Mutations in an antibody Fv designed against Ferrimonas NapD

The target was the chaperone NapD from Ferrimonas, or possibly one domain of it: MGLNEAQTTQVKTLSDTVHISGLVVSCVAELEGEVIPALAQIPGCELHTKTDDGKLVVTLERESQQSTSDAMDAIAAIEGVLNTALAYHRVEQL

The starting design was an Fv with these chains: VH: EVQLVQSGAEVKKPGSSVKVSCKASGGTSGFVIYSWVRQAPGQGLEWMGAILLQVGTPNYAQKFQGRVTITADESTSTAYMELSSLRSEDTAVYYCARQELPRGEPDYWGQGTLVTVSS VL: NFMLTQPHSVSESPGKTVTISCTRSSGSIGSNPVQWYQQRPGSAPTTVIYEHNKRPSGVPDRFSGSIDSSSNSASLTISGLKTEDEADYYCQSYGDNASYMVFGGGTKLTVL

A model of the two together, with the target as the first chain:
Amino acid sequence: MGLNEAQTTQVKTLSDTVHISGLVVSCVAELEGEVIPALAQIPGCELHTKTDDGKLVVTLERESQQSTSDAMDAIAAIEGVLNTALAYHRVEQL
Amino acid sequence: EVQLVQSGAEVKKPGSSVKVSCKASGGTSGFVIYSWVRQAPGQGLEWMGAILLQVGTPNYAQKFQGRVTITADESTSTAYMELSSLRSEDTAVYYCARQELPRGEPDYWGQGTLVTVSS
Amino acid sequence: NFMLTQPHSVSESPGKTVTISCTRSSGSIGSNPVQWYQQRPGSAPTTVIYEHNKRPSGVPDRFSGSIDSSSNSASLTISGLKTEDEADYYCQSYGDNASYMVFGGGTKLTVL
Repeated sequence: MGLNEAQTTQVKTLSDTVHISGLVVSCVAELEGEVIPALAQIPGCELHTKTDDGKLVVTLERESQQSTSDAMDAIAAIEGVLNTALAYHRVEQL
Repeated sequence: EVQLVQSGAEVKKPGSSVKVSCKASGGTSGFVIYSWVRQAPGQGLEWMGAILLQVGTPNYAQKFQGRVTITADESTSTAYMELSSLRSEDTAVYYCARQELPRGEPDYWGQGTLVTVSS
Repeated sequence: NFMLTQPHSVSESPGKTVTISCTRSSGSIGSNPVQWYQQRPGSAPTTVIYEHNKRPSGVPDRFSGSIDSSSNSASLTISGLKTEDEADYYCQSYGDNASYMVFGGGTKLTVL
């Protein structure tokens, strides 16, 4: 087994980063009351407001690109979610 | 740090409208909320409404519903507040305030715009 | 929604410490982040505390904020008072969502 440090070790150079995404979530109107609590169950996910036309304005704070993608997949899987639009995505160093 | 620069003072007659602008320096890095807050002489701060820049949908305080229109132009980083059917009690300094989401930054305020409504 | 209640005025001597209270009428003070603004006469408000207890860059560490769940209130504390601290101070929080600002009535701080 190749145990030299160069072959098996990747220093995690982005461990001090946060991924911040702005999402606009559309949902079936009759299911909004179930979508909102489901969003609250997703770590790093926060509902900030709802527009007059029923879109949910959500931010998502995650530790990596993969974790962000996983959370967006979880949001899209919530019963009643019709669309999840990415308004912005950025990465910050901590 | 963000700076907000508002349009200049205005003197208006009752029944007319005023449109105040608020331009941000420094761009945007997330959802941005512009709030409009007014302060009548000797009085406290009164929230009028807000708009999410990247979405373009405003929310209004019920007191001002039907008289206020808040808009934004993302390309110029500028928010606008228009107040119609002006009355003398609308004499106030009108402030814009800017908040980013998610939180982690303080709110920043414009310098204020004096609107005087008199006959 | 709820109200934020502040004392109308407070006063204290230079070098001393003052605390300005901000009491929330319903719901928990901890449910929504609390901001504090300083407003000098003729000037726009500026943020001295955000998210309960954070200071913006350039605000001296003699300004501090806290919340207390037992009294359902927020507090702004200014130690080492200077004459330049004389101003009106407003607490602010949010209503049902982040776009709906709720302001306290304001407190006039006099430094004697």

The site lay mostly on the target's β-strands. In the starting model, H:F31 of CDR-H1 sat against a largely nonpolar patch formed by G22, L23, V24, V57, T59, A87 and Y88. CDR-H2 met V24, T51 and V57, CDR-H3 covered H48 and T59, and CDR-L3 hydrogen-bonded to T49. Binder residues carry H: or L: for the heavy or light chain, and target residues have no prefix. Numbering is sequential along each chain and follows no antibody scheme. All structures were predicted, and the binding outcomes were computed from them rather than measured. Each mutant was built on and compared with the best design so far, called the template.

1. L:A98G was predicted to have no real effect on binding. This CDR-L3 alanine only grazed H48, and glycine grazed H48 and T49, so the methyl group seemed to contribute little. The template was kept.

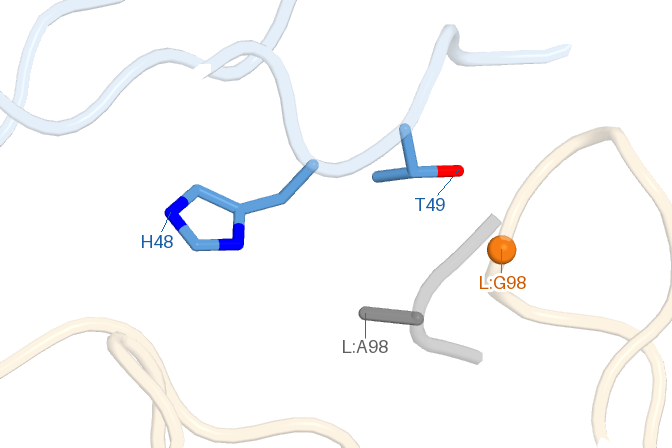
L:A98G beside H48 and T49, with the old side chain in gray, the new one in orange and target residues in blue. Only one of the repeated predictions is pictured each time, with dashes for its possible hydrogen bonds; the text goes by what most predictions agree on, which may be fewer bonds.

2. With H:T57K, the modelled binder appeared to hold the target about as tightly. The CDR-H2 threonine had rested against T51, whereas lysine made only glancing contact with D52. Its positive charge yielded no salt bridge to that aspartate, and the mutation was not retained.

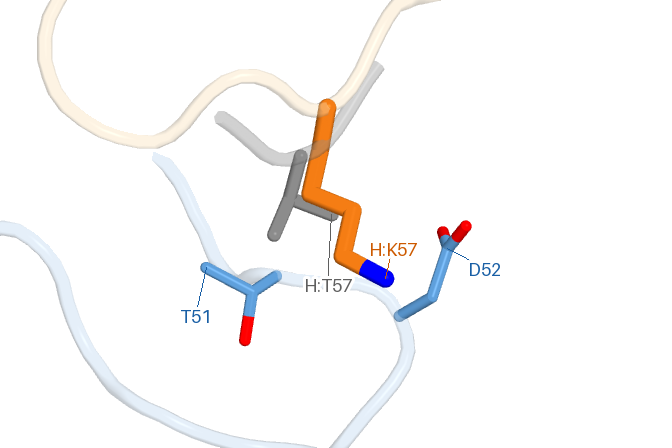
H:T57K with target residues T51 and D52.

3. H:S29G with H:G30E: predicted binding deteriorated versus the template. In CDR-H1, H:S29 had lain against R90 and hydrogen-bonded to it through the backbone, while glycine made no lasting contact. H:E30 settled against Y88, which H:G30 had only brushed, and H:T57 gained a hydrogen bond to D53. Losing R90 may have outweighed these gains, but neither mutation was tested alone. Both were dropped.

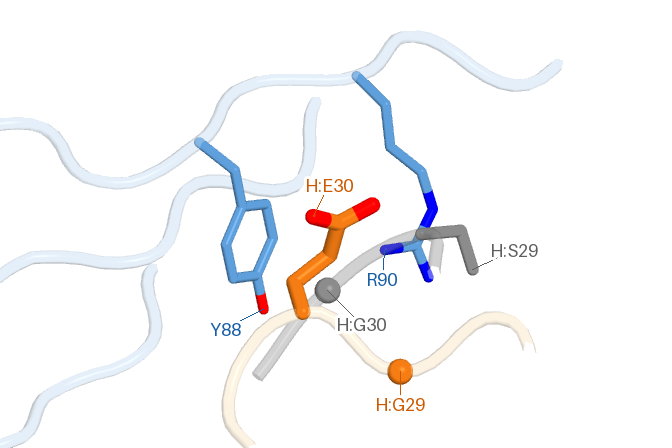
H:S29G and H:G30E with target residues Y88 and R90.

4. L:M101K improved predicted binding greatly. Neither methionine nor lysine at this CDR-L3 position made steady contact with the target. The gains appeared in CDR-H2, where H:T57 packed against and hydrogen-bonded to D53, and H:N59 bonded to the backbone of K50. The effect was probably indirect, perhaps a change in how the Fv sat on the target. This mutant became the template.

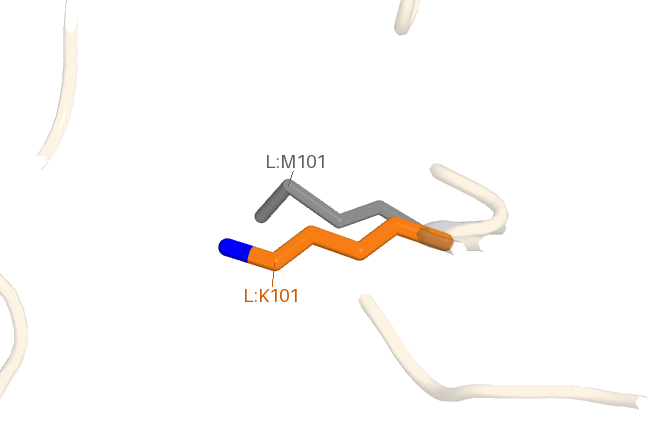
L:M101K with the old binder laid onto the new pose and no target residue near enough to draw.

5. With H:P102L, the binder was predicted to bind far less tightly. The CDR-H3 proline had contacted I20 and T59; leucine kept T59 but exchanged I20 for Y88. Farther away, H:Y60 lost its backbone hydrogen bond to D52, L:D96 its salt bridge to K50, and L:N97 its contact with L47. Such scattered losses suggested that the larger side chain had displaced the binder. Proline stayed.

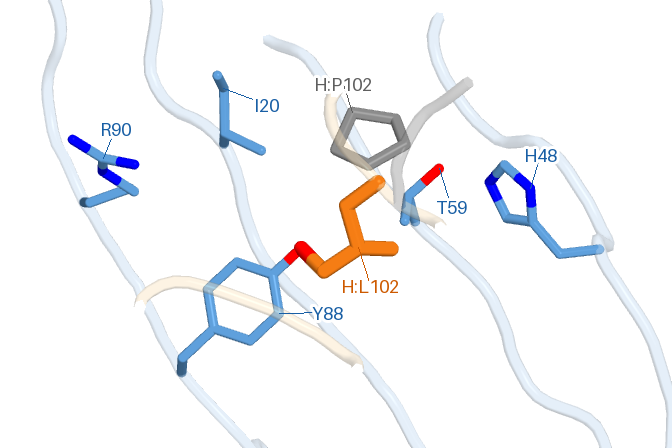
H:P102L among target residues I20, H48, T59, Y88 and R90.

6. H:L52W: computed binding fell below that of the template. Leucine in CDR-H2 had leaned on V57, and tryptophan reached T49 as well. New hydrogen bonds joined H:N59 to D52 and L:N97 to T49, but H:N59 lost its packing against T51 and its bonds to the K50 and D52 backbone. The indole may have been too bulky to leave that neighbor in place, and it was not kept.

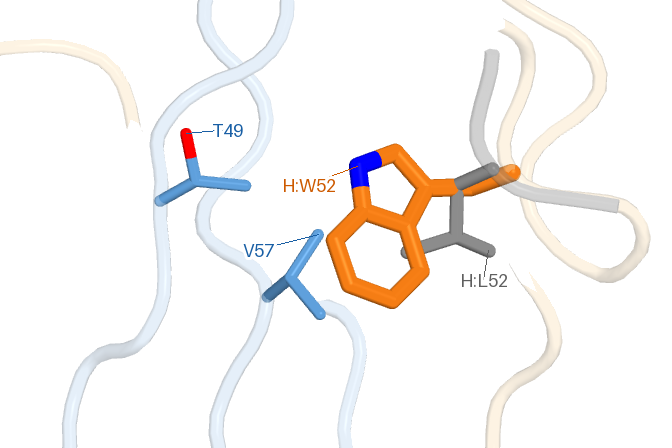
H:L52W with target residues T49 and V57.

7. H:G104R improved predicted binding. The CDR-H3 glycine had made no stable contact, whereas arginine formed salt bridges with E61 and E92. It also came near the like-charged R90, but pairing a long, positive side chain with the glutamates apparently outweighed that repulsion. The mutation joined L:M101K in the template.

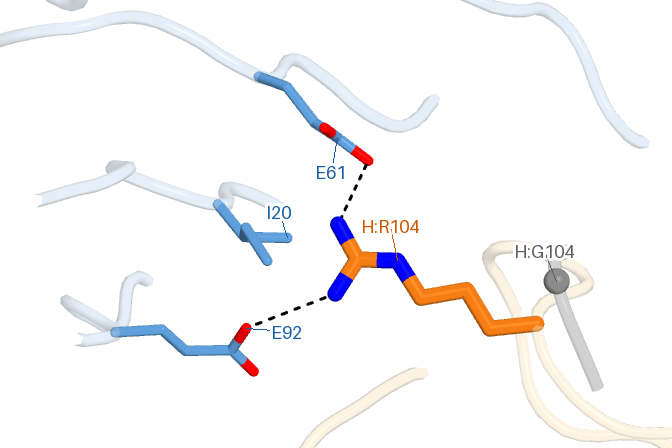
H:G104R with target residues I20, E61 and E92.

8. With L:A98G, now on the updated template, the binder appeared to bind about as tightly in the model. Here alanine both touched T49 and hydrogen-bonded to it through the backbone. Glycine gave up the packing but kept the bond, which needs no side chain, and L:N97 gained contact with I36. The template did not change.

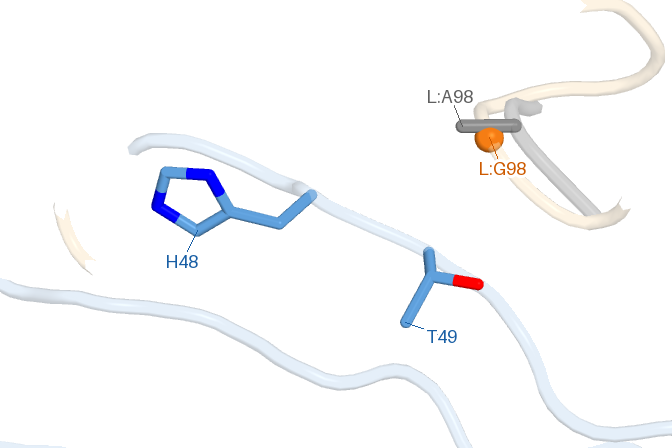
L:A98G with target residues H48 and T49.

9. H:F31Y: predicted binding deteriorated sharply. Phenylalanine had fitted against G22, L23, V24, V57, A87 and Y88. Tyrosine hydrogen-bonded to the L23 backbone and touched T59, but no longer packed against L23 or V24. H:T57 also lost its packing with T51 and D53, and H:N59 its bond to K50. A hydroxyl is costly to bury, and accommodating it in this nonpolar patch probably shifted the binder. Phenylalanine was retained.

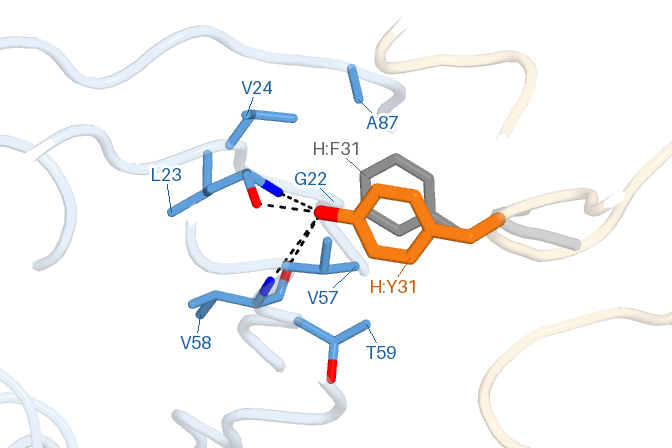
H:F31Y among target residues G22, L23, V24, V57, V58, T59 and A87.

10. H:T57N left predicted binding essentially unchanged. Asparagine still lay against T51, but replaced threonine's contacts with D53 by a hydrogen bond to the D52 backbone. Salt bridges appeared from H:E100 to R90 and from H:R103 to E46, while H:F31 lost V24 and H:N59 lost K50 and T51. Gains and losses seemed to cancel, and threonine stayed.

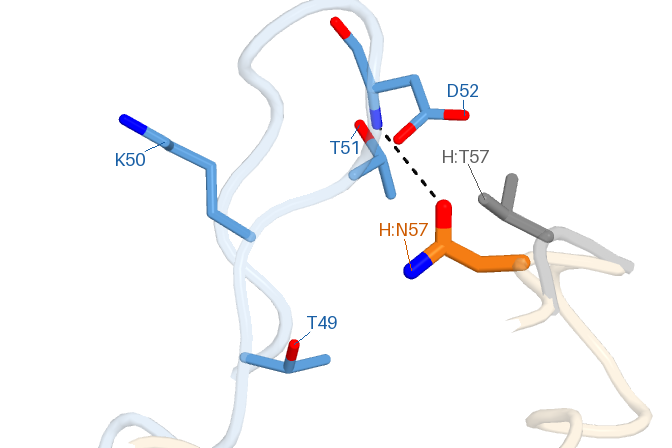
H:T57N near T49, K50, T51 and D52, with the old binder laid onto the new pose.

11. With H:P102N and L:A98N, the binder was expected to bind about as tightly as the template. H:N102 contacted R90 where proline had contacted T59. L:N98 kept the backbone bond to T49, lost the packing there and bonded to the H48 backbone. H:R104 traded E61 and E92 for E46, and the salt bridge from L:D96 to K50 disappeared. The new polar contacts may have compensated for the old, though the mutations' separate effects were unknown. Neither was carried forward.

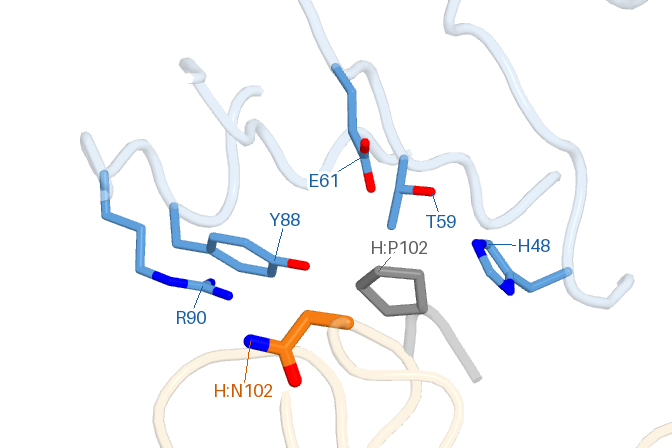
H:P102N among target residues H48, T59, E61, Y88 and R90.

12. H:L101W weakened predicted binding severely. Leucine in CDR-H3 had rested on H48. Tryptophan added T49, V57 and a backbone hydrogen bond to Y88, yet H:T57 came away from D53 and H:N59 lost its bond to K50. The large ring seemed to gain local contact at the expense of CDR-H2, and the mutant was set aside.

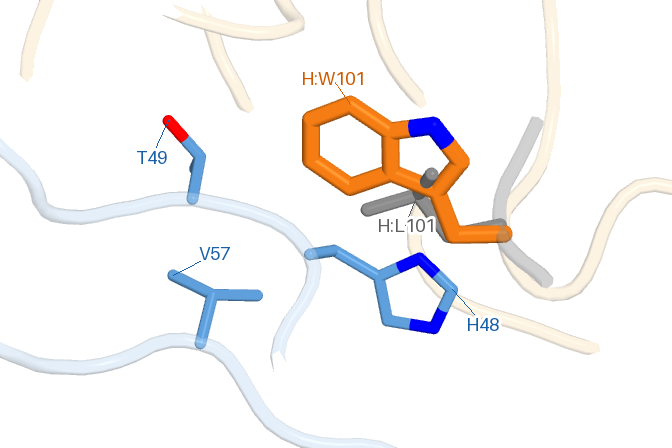
H:L101W with target residues H48, T49 and V57.

13. H:I33Y: modelled binding fell far below that of the template. The CDR-H1 isoleucine had packed against T49, while tyrosine, although larger, only skimmed H48 and T49. L:A98 gained contacts with H48, but H:F31 lost V24 and H:T57 lost D53. The space probably suited a compact, branched side chain better than a long ring. Isoleucine was kept.

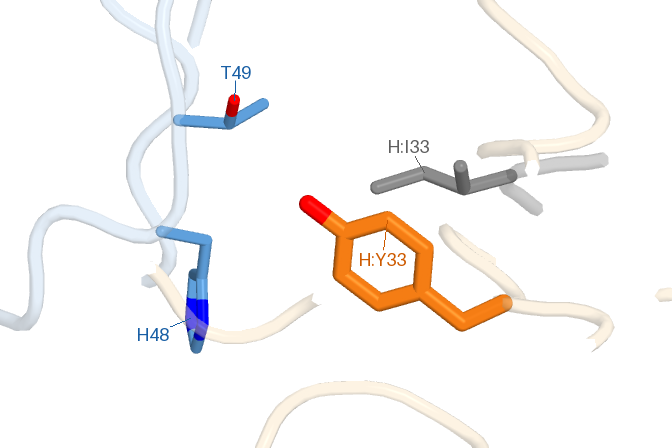
H:I33Y with target residues H48 and T49.

14. With H:L101F and H:R104S, the binder was predicted to hold the target much less tightly. Phenylalanine preserved leucine's contact with H48 and added a backbone hydrogen bond to Y88. Serine had no lasting contact, so the salt bridges to E61 and E92 were gone. Their loss was a plausible cause, but mutant 12 suggested that an aromatic replacement for H:L101 could also have contributed. The template stood.

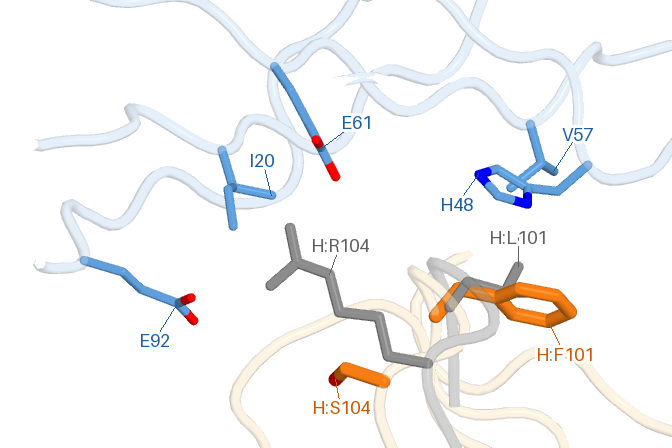
H:L101F and H:R104S among target residues I20, H48, V57, E61 and E92.

15. H:L52V together with L:A98G improved predicted binding. The shorter valine still reached V57, and glycine kept the backbone bond to T49 without alanine's packing. H:N59 lost a hydrogen bond to the D52 backbone and L:N97 a backbone bond with K50, so the contacts did not explain the gain. L:A98G alone had been neutral on this template, which pointed to the valine or to the combination. Both mutations entered the template.

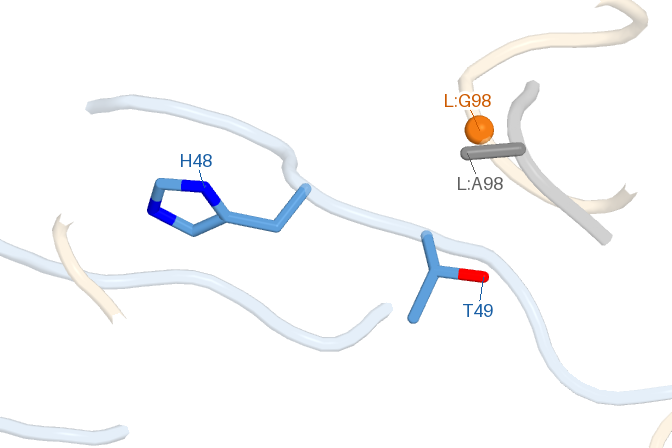
L:A98G beside target residues H48 and T49.

16. H:R103K: predicted binding held steady versus the template. The CDR-H3 arginine had hydrogen-bonded to H48, which lysine scarcely reached. That bond appeared dispensable, at least while the positive charge remained. Arginine stayed.

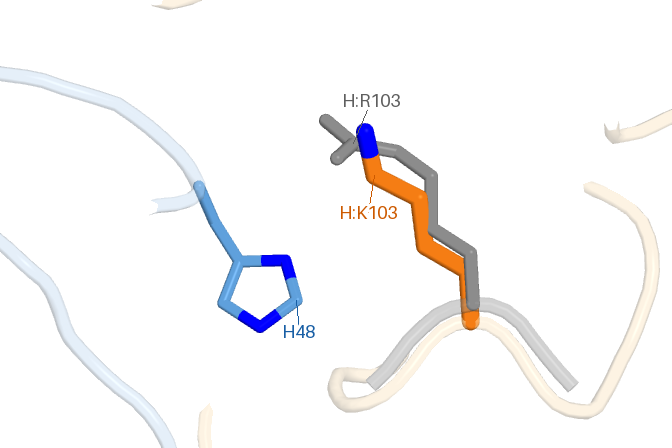
H:R103K with target residue H48.

17. With L:P33T, the modelled binder appeared to bind about as tightly. Neither residue at this CDR-L1 position engaged the target steadily. L:E51 no longer sat close to the like-charged E46, but any relief of repulsion brought no clear gain, and the mutation was not adopted.

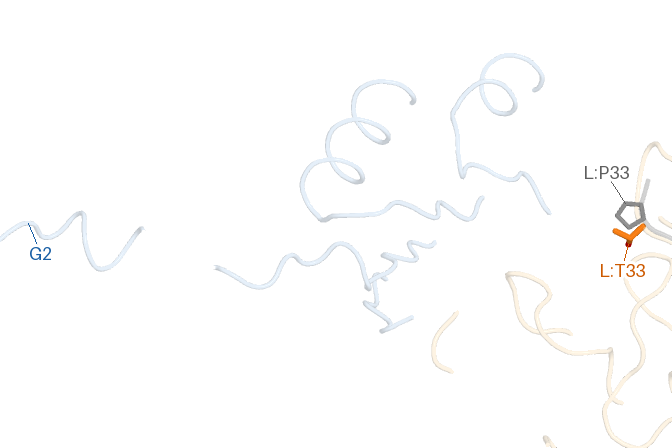
L:P33T with target residue G2.

The best design overall was mutant 15, which carried H:L52V, H:G104R, L:A98G and L:M101K. It was predicted to bind far better than the starting design, and its interface was modelled with confidence.

Its sequence was: VH: EVQLVQSGAEVKKPGSSVKVSCKASGGTSGFVIYSWVRQAPGQGLEWMGAIVLQVGTPNYAQKFQGRVTITADESTSTAYMELSSLRSEDTAVYYCARQELPRREPDYWGQGTLVTVSS VL: NFMLTQPHSVSESPGKTVTISCTRSSGSIGSNPVQWYQQRPGSAPTTVIYEHNKRPSGVPDRFSGSIDSSSNSASLTISGLKTEDEADYYCQSYGDNGSYKVFGGGTKLTVL

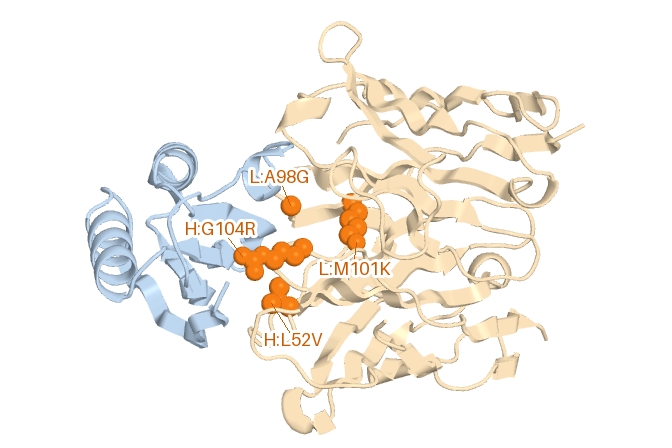
The final complex, with the target in pale blue, the binder in pale orange and side chains that differ from the start as orange spheres.

Against this target, the predictions favored a nonpolar center with closely fitted side chains. That meant phenylalanine at H:31 on the patch around L23, V24, V57 and Y88, isoleucine at H:33, a small aliphatic residue at H:52 against V57, and leucine at H:101 against H48. Proline at H:102 suited I20 and T59, although asparagine was tolerated alongside L:A98N.

Around that center they favored polar and charged partners: arginine at H:104 for E61 and E92, and hydrogen bonds from H:T57, H:N59 and H:Y60 to the stretch from K50 to D53. L:D96 also paired with K50, though it was never mutated. Lysine at L:101 was strongly favored despite having no steady contact of its own. There was more freedom at H:57, which accepted lysine or asparagine, at H:103, which accepted lysine, and at L:98, where the backbone bonded to T49.

The changes to avoid, by these predictions, were a hydroxyl on the H:31 ring, large aromatics at H:33, H:52 or H:101, and leucine at H:102. Several of these added local contacts, but each cost CDR-H2 or the adjoining H:Y60 part of its hold on K50 to D53. The predictions favored side chains that fitted the center while leaving that edge of the interface in place.